# Minibinder design against an LprI-domain protein

The target was a lysozyme inhibitor LprI N-terminal domain-containing protein from Alphaproteobacteria.

Target sequence: MRVLAAILTLLISSAAAAQECKTCSMADACTKAYFKATLEAQSATKQAIRDWKQNLDKKASAELSNRGALALQDAMETQVRSELERLKECLAKIR

Starting binder: DKERKEQIDRVLDRLYEDYNRFLFKIIKILIEIVFEYPDPDPDPDFDPEELEEYLERAMKKFTKQWEEFMKKLQKSFIKELREIFRR

Predicted complex (target, then binder):
């Protein structure tokens, strides 16, 4: 009796975990969409860097270059923050 | 319910922090690429094609490091979010 009850408890727990993984699958989809969007935005960032390098002012100072790097970092941070808000909204719908 | 929302918020805050720390490293690499290439000022021996090849190699290295980082980050945070939604 005790061994059979323990086996049934394990089987029931496994089945419940499998059913709970439906929400896991939805969370996976949200996360994968976030990382896909972030990787696609990287392509636009690479193009912006290529354009910047091609138009680089030969007389650019280290100060000007640092300001350009900070502006690039700020733009990337803003984009990532926007994608994180979308991820948060996606995950909240799973409730 | 409220506990789940707080757990999600903590995971996403850490995702943002890990991304920003890596972003700092990437921006530093980009700055070094710009400053450590032979000065592009009016040097008579400056070769635009050589600069383009240098930039392309640097962008390929950047792309590879970025993709590897994003794969690791995605794998880690998928696991954490699954634990939250498993209850």
């Amino acid at each position: 009796m005790r061994v059979l009850a323990a086996i049934l408890t394990l089987l029931i727990s496994s089945a419940a975990a499998a059913q709970e993984c439906k929400t896991c699958s939805m969370a996976d989809a949200c996360t994968k969409a976030y990382f896909k969007a972030t990787l696609e935005a990287q392509s636009a960032t690479k193009q912006a860097i290529r354009d910047w390098k091609q138009n680089l002012d030969k007389k650019a100072s280290a100060e000007l270059s640092n300001r350009g790097a900070l502006a690039l970092q700020d733009a990337m941070e803003t984009q990532v923050r926007s994608e994180l808000e979308r991820l948060k909204e996606c995950l909240a719908k799973i409730r | 319910d409220k506990e789940r929302k707080e757990q999600i918020d903590r995971v996403l805050d850490r995702l943002y922090e890990d991304y920003n720390r890596f972003l700092f490293k990437i921006i530093k690499i980009l700055i070094e690429i710009v400053f450590e290439y032979p000065d592009p000022d009016p040097d008579p021996d400056f070769d635009p094609e050589e600069l383009e090849e240098y930039l392309e190699r640097a962008m390929k290295k950047f792309t590879k490091q970025w993709e590897e980082f994003m794969k690791k980050l995605q794998k880690s945070f998928i696991k954490e979010l699954r634990e939250i939604f498993r209850r």

All structures and binding outcomes here were computed, and none was measured in an assay.

## 1. L12A, F35S

The binder's L12 lay against target L87 and K88, and its F35 against target S65. The variant was predicted to bind about as well as the incumbent (the best design so far), which stayed in place. A12 retained only K88, and S35 had no steady partner. Neither large side chain appeared essential.

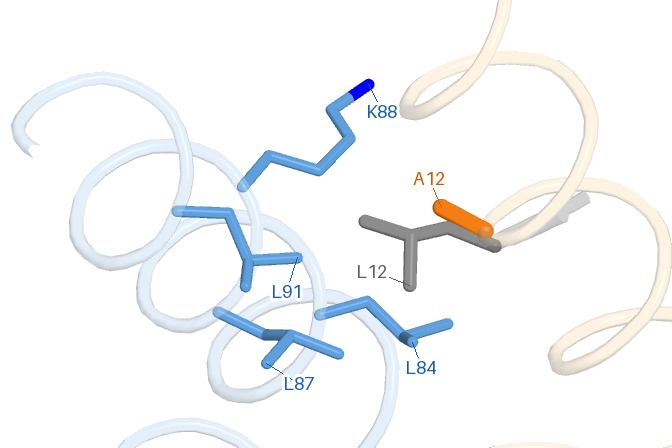
L12A beside target L84, L87, K88 and L91, with the old side chain gray, the new one orange and target residues blue. Each close-up shows one of several predicted models, with close polar atoms joined by dashes; the discussion ignores those that don't recur across predictions.

## 2. D1E, P40E, L73M

Binder D1 had no steady contact, P40 grazed target K58, and L73 rested on target F35. Predicted affinity held at about the incumbent's level, and the changes were dropped. Neither glutamate engaged the target. M73 still met target F35, as suited another flexible hydrophobic side chain.

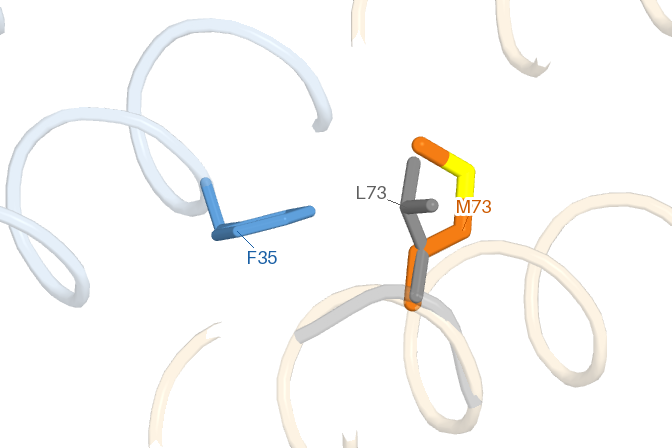
L73M beside target F35.

## 3. L12W, P40L, P42F

Binder L12 touched target L87 and K88, while the loop prolines P40 and P42 brushed target K58. The modelled interaction lost strength against the incumbent, which stood. The complex could not be placed reliably. Tryptophan may have crowded a site that had accepted alanine, or losing both prolines may have loosened the loop.

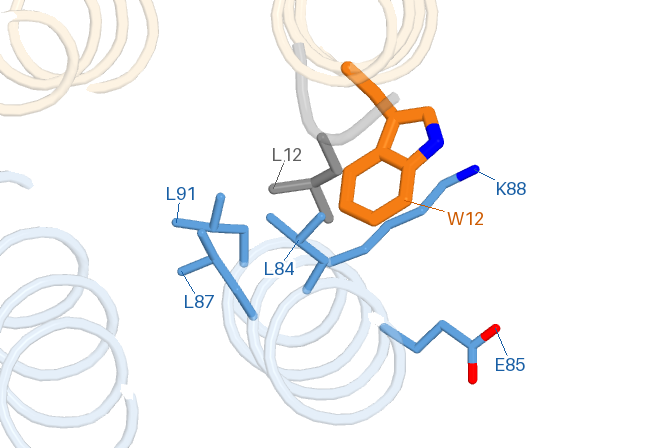
L12W among target L84, E85, L87, K88 and L91.

## 4. L23I, T63I, L73V

Binder L23 contacted target M76, T63 hydrogen-bonded to target K46, and L73 met target F35. This variant seemed, in the prediction, to bind about as strongly as the incumbent and was not kept. In a shifted pose, I23 reached target Q73, M76 and E77, I63 touched K46 without a hydrogen bond, and V73 lost contact. The gains may have offset the losses.

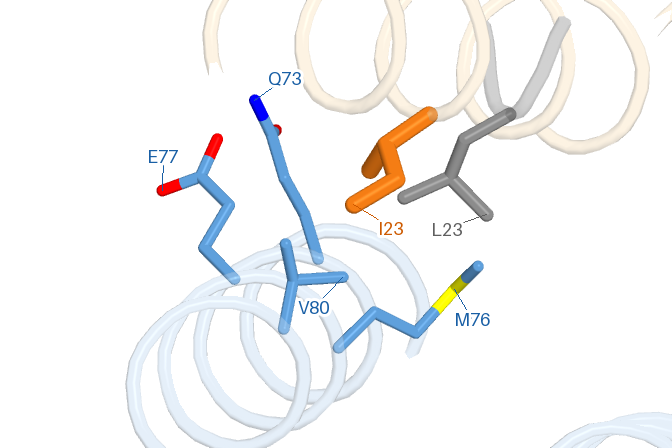
L23I near target Q73, M76, E77 and V80.

## 5. I78V, R82Q

Binder I78 sat on target T31, while R82 lay against target C24 and formed a salt bridge with D28. The design showed a loss in predicted affinity, leaving the incumbent in place. No dependable binding pose emerged. A smaller hydrophobic group and a neutral amide may together have weakened the hold of the second helix.

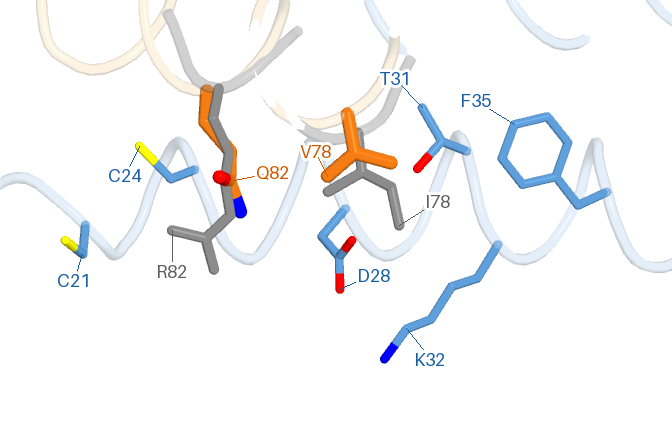
R82Q and I78V near target C24, D28 and T31.

## 6. W66T, F85H

Binder W66 covered target T38, Q42 and M76 and hydrogen-bonded to Q42. Binder F85 nestled among target T23, A27, L91 and I94, with a backbone hydrogen bond to T23. Against the incumbent, the variant was predicted to bind far more weakly and was discarded. Its position on the target was uncertain. Replacing two large aromatics with smaller, more polar residues probably removed too much buried surface.

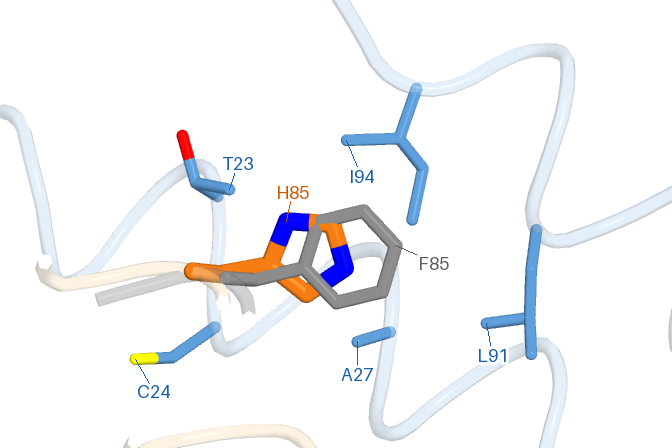
F85H among target T23, C24, A27, L91 and I94.

## 7. F35W, M70A

The binder's F35 touched target S65, and its M70 touched target F35, T38 and L39. Computed affinity was roughly retained, so the incumbent remained. W35 only skimmed target N66, while A70 kept target F35 and L39. Having accepted both serine and tryptophan, binder position 35 looked permissive.

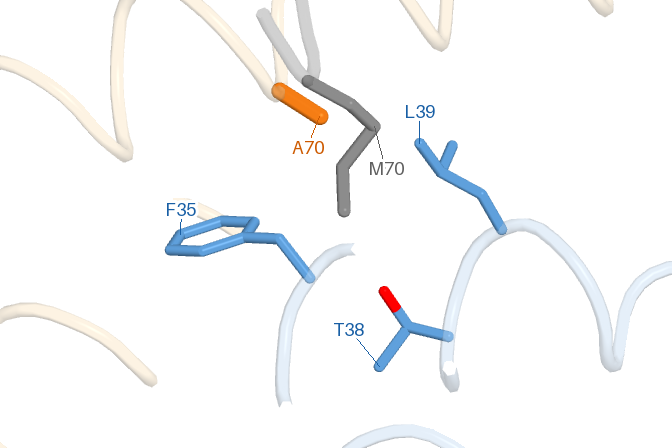
M70A beside target F35, T38 and L39.

## 8. N20M, R82H

Binder N20 made slight contact with target E77, and R82 touched target C24 and paired with D28. The predicted interaction gained strength, and this design became the incumbent. M20 lay across target E77 and V80, plausibly adding nonpolar burial. H82 kept C24 and hydrogen-bonded to D28, so the salt bridge appeared dispensable. Neither change was tested alone.

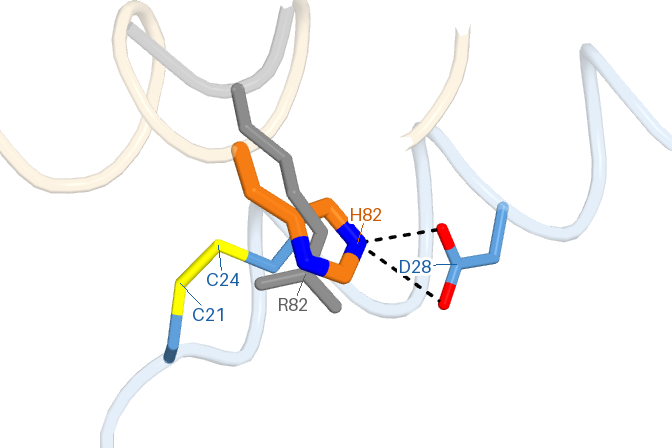
R82H near target C21, C24 and D28.

## 9. Q74H

Binder Q74 leaned on target F35. The variant was expected to bind more strongly than the incumbent and replaced it. H74 met the same phenylalanine, and its flat ring may have fitted that aromatic surface better than an amide. Contacts also moved elsewhere, with binder I27 gaining target T45 and binder V34 gaining target I49, so the benefit may not have been purely local.

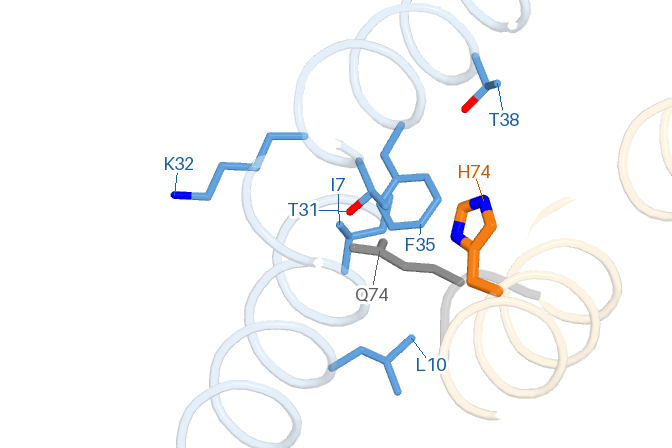
Q74H near target T31, K32, F35 and T38.

## 10. P42L, L81A

Binder P42 now rested on target K58, and L81 on target L91. The result was a large loss in predicted affinity, and the incumbent stayed. The pose shifted, L42 found no steady partner, and A81 merely grazed target A27. Alanine was probably too short to cover L91, though the loop change could also have contributed.

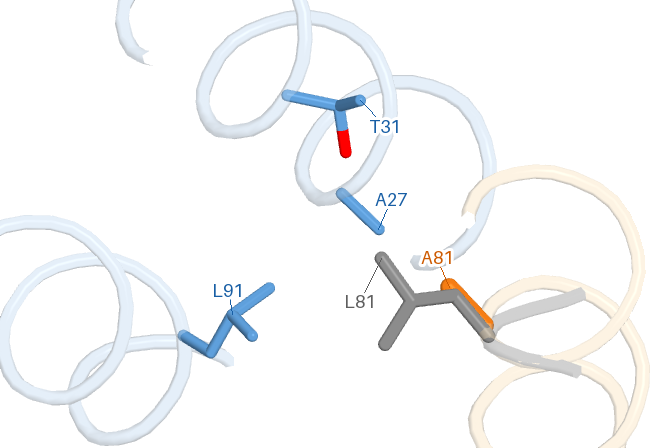
L81A near target A27, T31 and L91.

## 11. L51M, E56D, E67Y

Binder L51 touched target K53, E56 formed a salt bridge with target R50, and E67 touched target V3. Compared with the incumbent, the variant was predicted to bind more weakly and was set aside. M51 kept K53, but D56 and Y67 had no steady contacts. Aspartate carried the same charge as glutamate but may have been too short to reach R50.

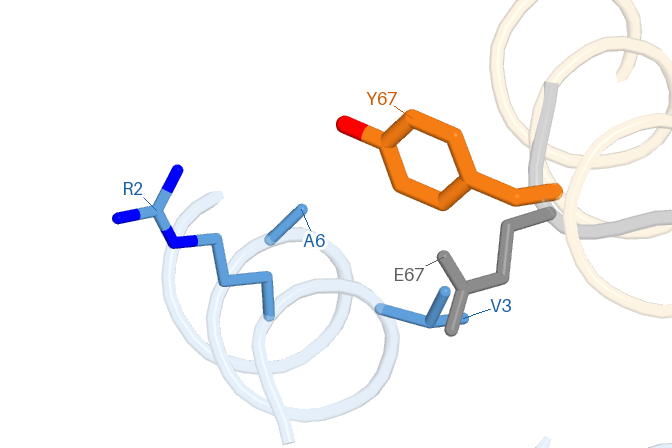
E67Y near target R2, V3 and A6.

## 12. I8V, L51W, F85L

Binder I8 contacted target L91, L51 contacted target K53, and F85 filled the site formed by target T23, C24, A27, L91 and I94. Predicted affinity fell far below that of the incumbent, which was retained. W51 added target L56, but V8 hardly reached L91, and L85 kept only C24, losing the backbone hydrogen bond to T23. The two smaller side chains probably left the patch around L91 underfilled.

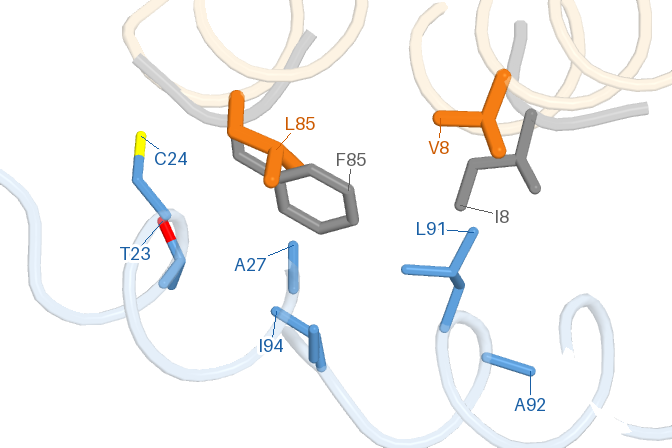
F85L and I8V near target T23, C24, A27, L91 and I94.

## 13. Y16D, M70F

Binder Y16 hydrogen-bonded to target E77 and R81 and lay against R81 and L84, while M70 touched target T38. The modelled interaction gained strength, making this the new incumbent. The pose shifted, and D16 formed a salt bridge with R81 while still touching L84. F70 covered target F35 and L39. Charge pairing, aromatic packing or the altered pose could each have helped.

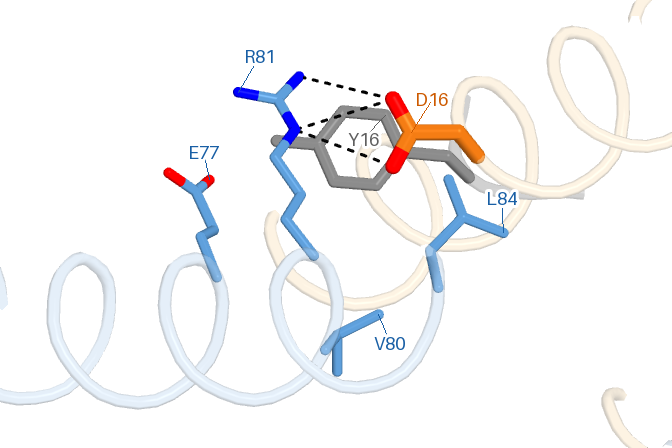
Y16D near target E77, V80, R81 and L84.

## 14. Y19A, M59I, F62L

Binder Y19 touched target Y34, T38 and V80, hydrogen-bonding to T38. Binder M59 met target K46 and I49, and F62 met target T45 and I49. The variant was predicted to bind more strongly than the incumbent and took its place.

A19 only brushed target Y34, I59 added R50, and L62 kept T45. Binder W66 gained target T45 and a hydrogen bond to the T38 backbone, and binder F70 gained T38. Trimming two aromatics may have let these others settle closer.

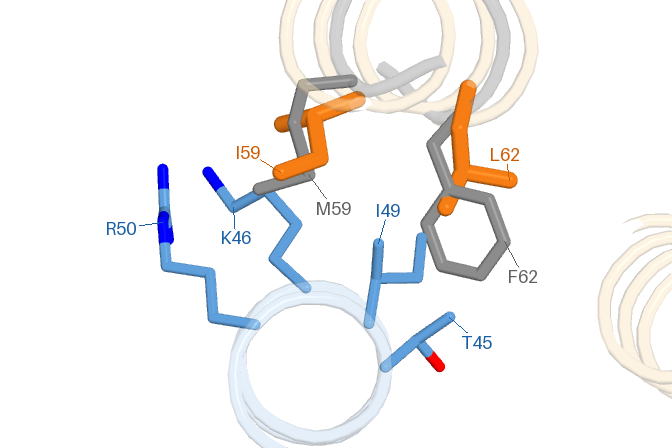
M59I and F62L near target T45, K46, I49 and R50.

## 15. M20I, L55A, F85W

Binder M20 spanned target E77, V80 and R81, and L55 touched target W52 and K53. Binder F85 sat among target T23, A27, L91 and I94. The design showed a large loss in computed affinity and did not displace the incumbent.

In a shifted pose, I20 lost steady contact, A55 lost W52, and W85 lost L91 and the bond to T23. Binder I8 also came off target L91. Tryptophan may have been too bulky for this site, while the other substitutes lacked reach.

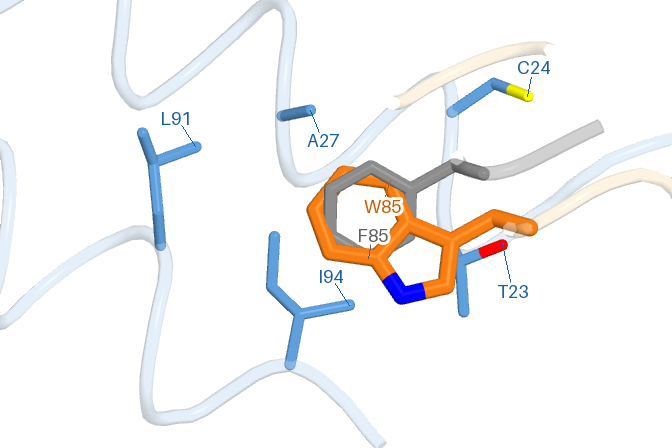
F85W among target T23, C24, A27, L91 and I94.

## 16. L15M, L51M, F77L

Binder L15 lay on target Y34, L51 skimmed target W52 and L56, and F77 bridged target T31 and L87. Set against the incumbent, the variant was expected to bind more weakly and was dropped. M15 kept Y34, M51 had no steady contact, and L77 traded L87 for target F35. Leucine may have been too small to bridge the two target helices, although L51M had also featured in an earlier loss.

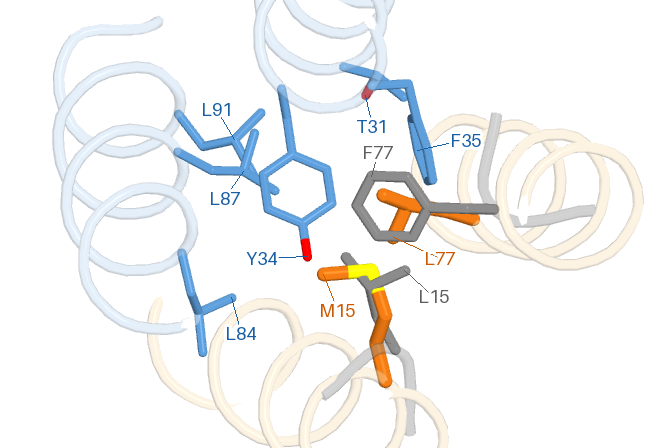
F77L and L15M near target T31, Y34, F35 and L87.

## 17. P38N

P38, in the binder's loop, had no steady target contact. Predicted affinity dropped sharply from that of the incumbent, which stood. N38 touched target A62, and binder L55 lost target W52, but these differences hardly explained so large a fall. Proline restricts the backbone and may have held the loop in a useful shape.

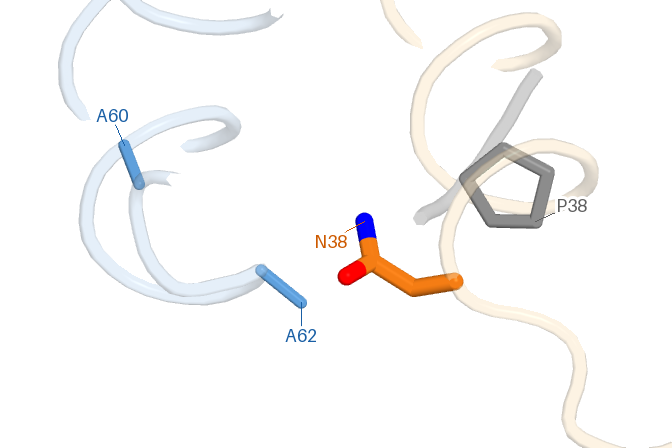
P38N near target A60 and A62.

## 18. Y37M, P38N

Binder Y37 rested on target W52, and P38 had no steady partner. The computed interaction lost much of its strength against the incumbent, and neither change was kept. M37 only grazed target L56, N38 again met target A62, and binder L55 again lost W52. P38N alone had produced a large loss, so Y37M offered no rescue, but its own cost was unclear.

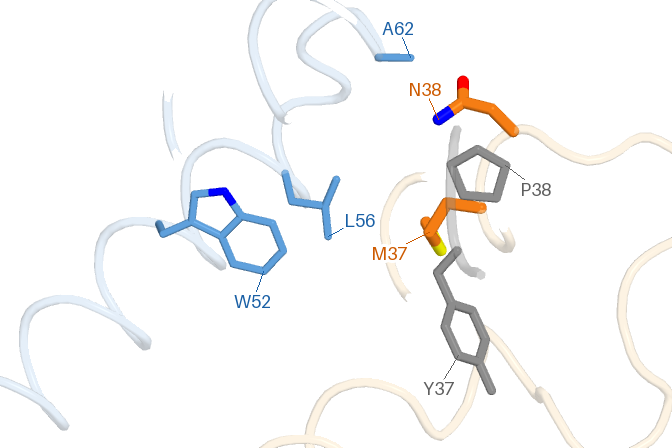
Y37M and P38N near target W52, L56 and A62.

## 19. L15K, M20Q, I59L

Binder L15 touched target Y34, M20 covered target E77, V80 and R81, and I59 met target K46, I49 and R50. The variant was predicted to bind far less strongly than the incumbent and was discarded. K15 lost steady contact, Q20 made only a hydrogen bond to R81, and L59 kept just I49. Polar residues at 15 and 20 probably gave up useful hydrophobic packing, while position 59 also covered less.

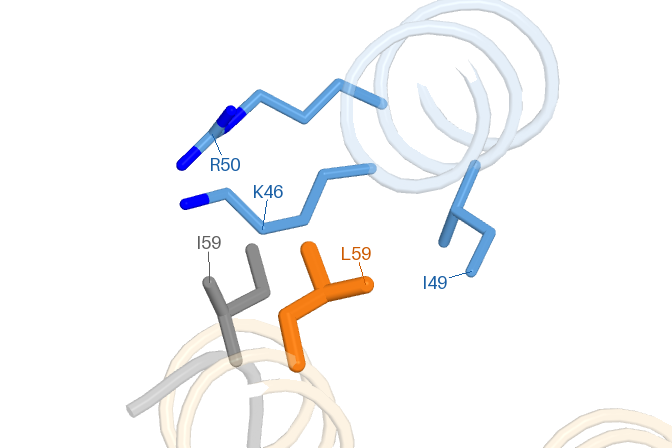
I59L near target K46, I49 and R50.

## What the predictions favored

Design 14 was the best overall, carrying Y16D, Y19A, N20M, M59I, F62L, M70F, Q74H and R82H. It was predicted to bind far better than the start, with a confidently modelled interface.

Final binder: DKERKEQIDRVLDRLDEDAMRFLFKIIKILIEIVFEYPDPDPDPDFDPEELEEYLERAIKKLTKQWEEFFKKLHKSFIKELHEIFRR

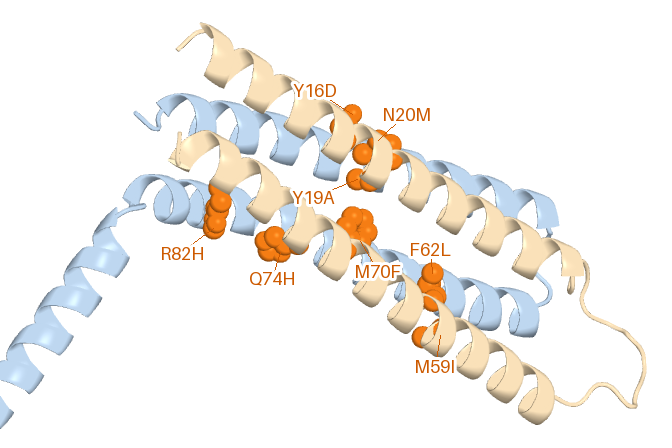
The final complex, with the target pale blue, the binder pale orange and side chains differing from the start as orange spheres.

The predictions favored two binder helices presenting mostly hydrophobic side chains. Binder I8, L12, L81 and F85 surrounded target L91, with F77 bridging target T31 and L87. Binder W66, F70 and H74 laid rings along target F35 to T45, while binder V34, Y37 and L55 met target W52.

Along the first helix, the preferred design had leucine at 15 against target Y34, a long nonpolar methionine at 20 over target V80, and a small residue at 19. On the second, it had aliphatic residues at 59 and 62 near target I49 and T45, respectively. Polar groups suited sites with a matching partner: binder D16 with target R81, and binder H82 with target D28.

The clearest change to avoid was P38N in the binder's loop. Histidine, leucine and tryptophan at binder position 85 each accompanied large predicted losses, as did shrinking W66 or L81 and replacing M20. Those changes always came with others, so the case for keeping phenylalanine at 85 and well-fitted hydrophobic side chains at 20, 66 and 81 remained an inference.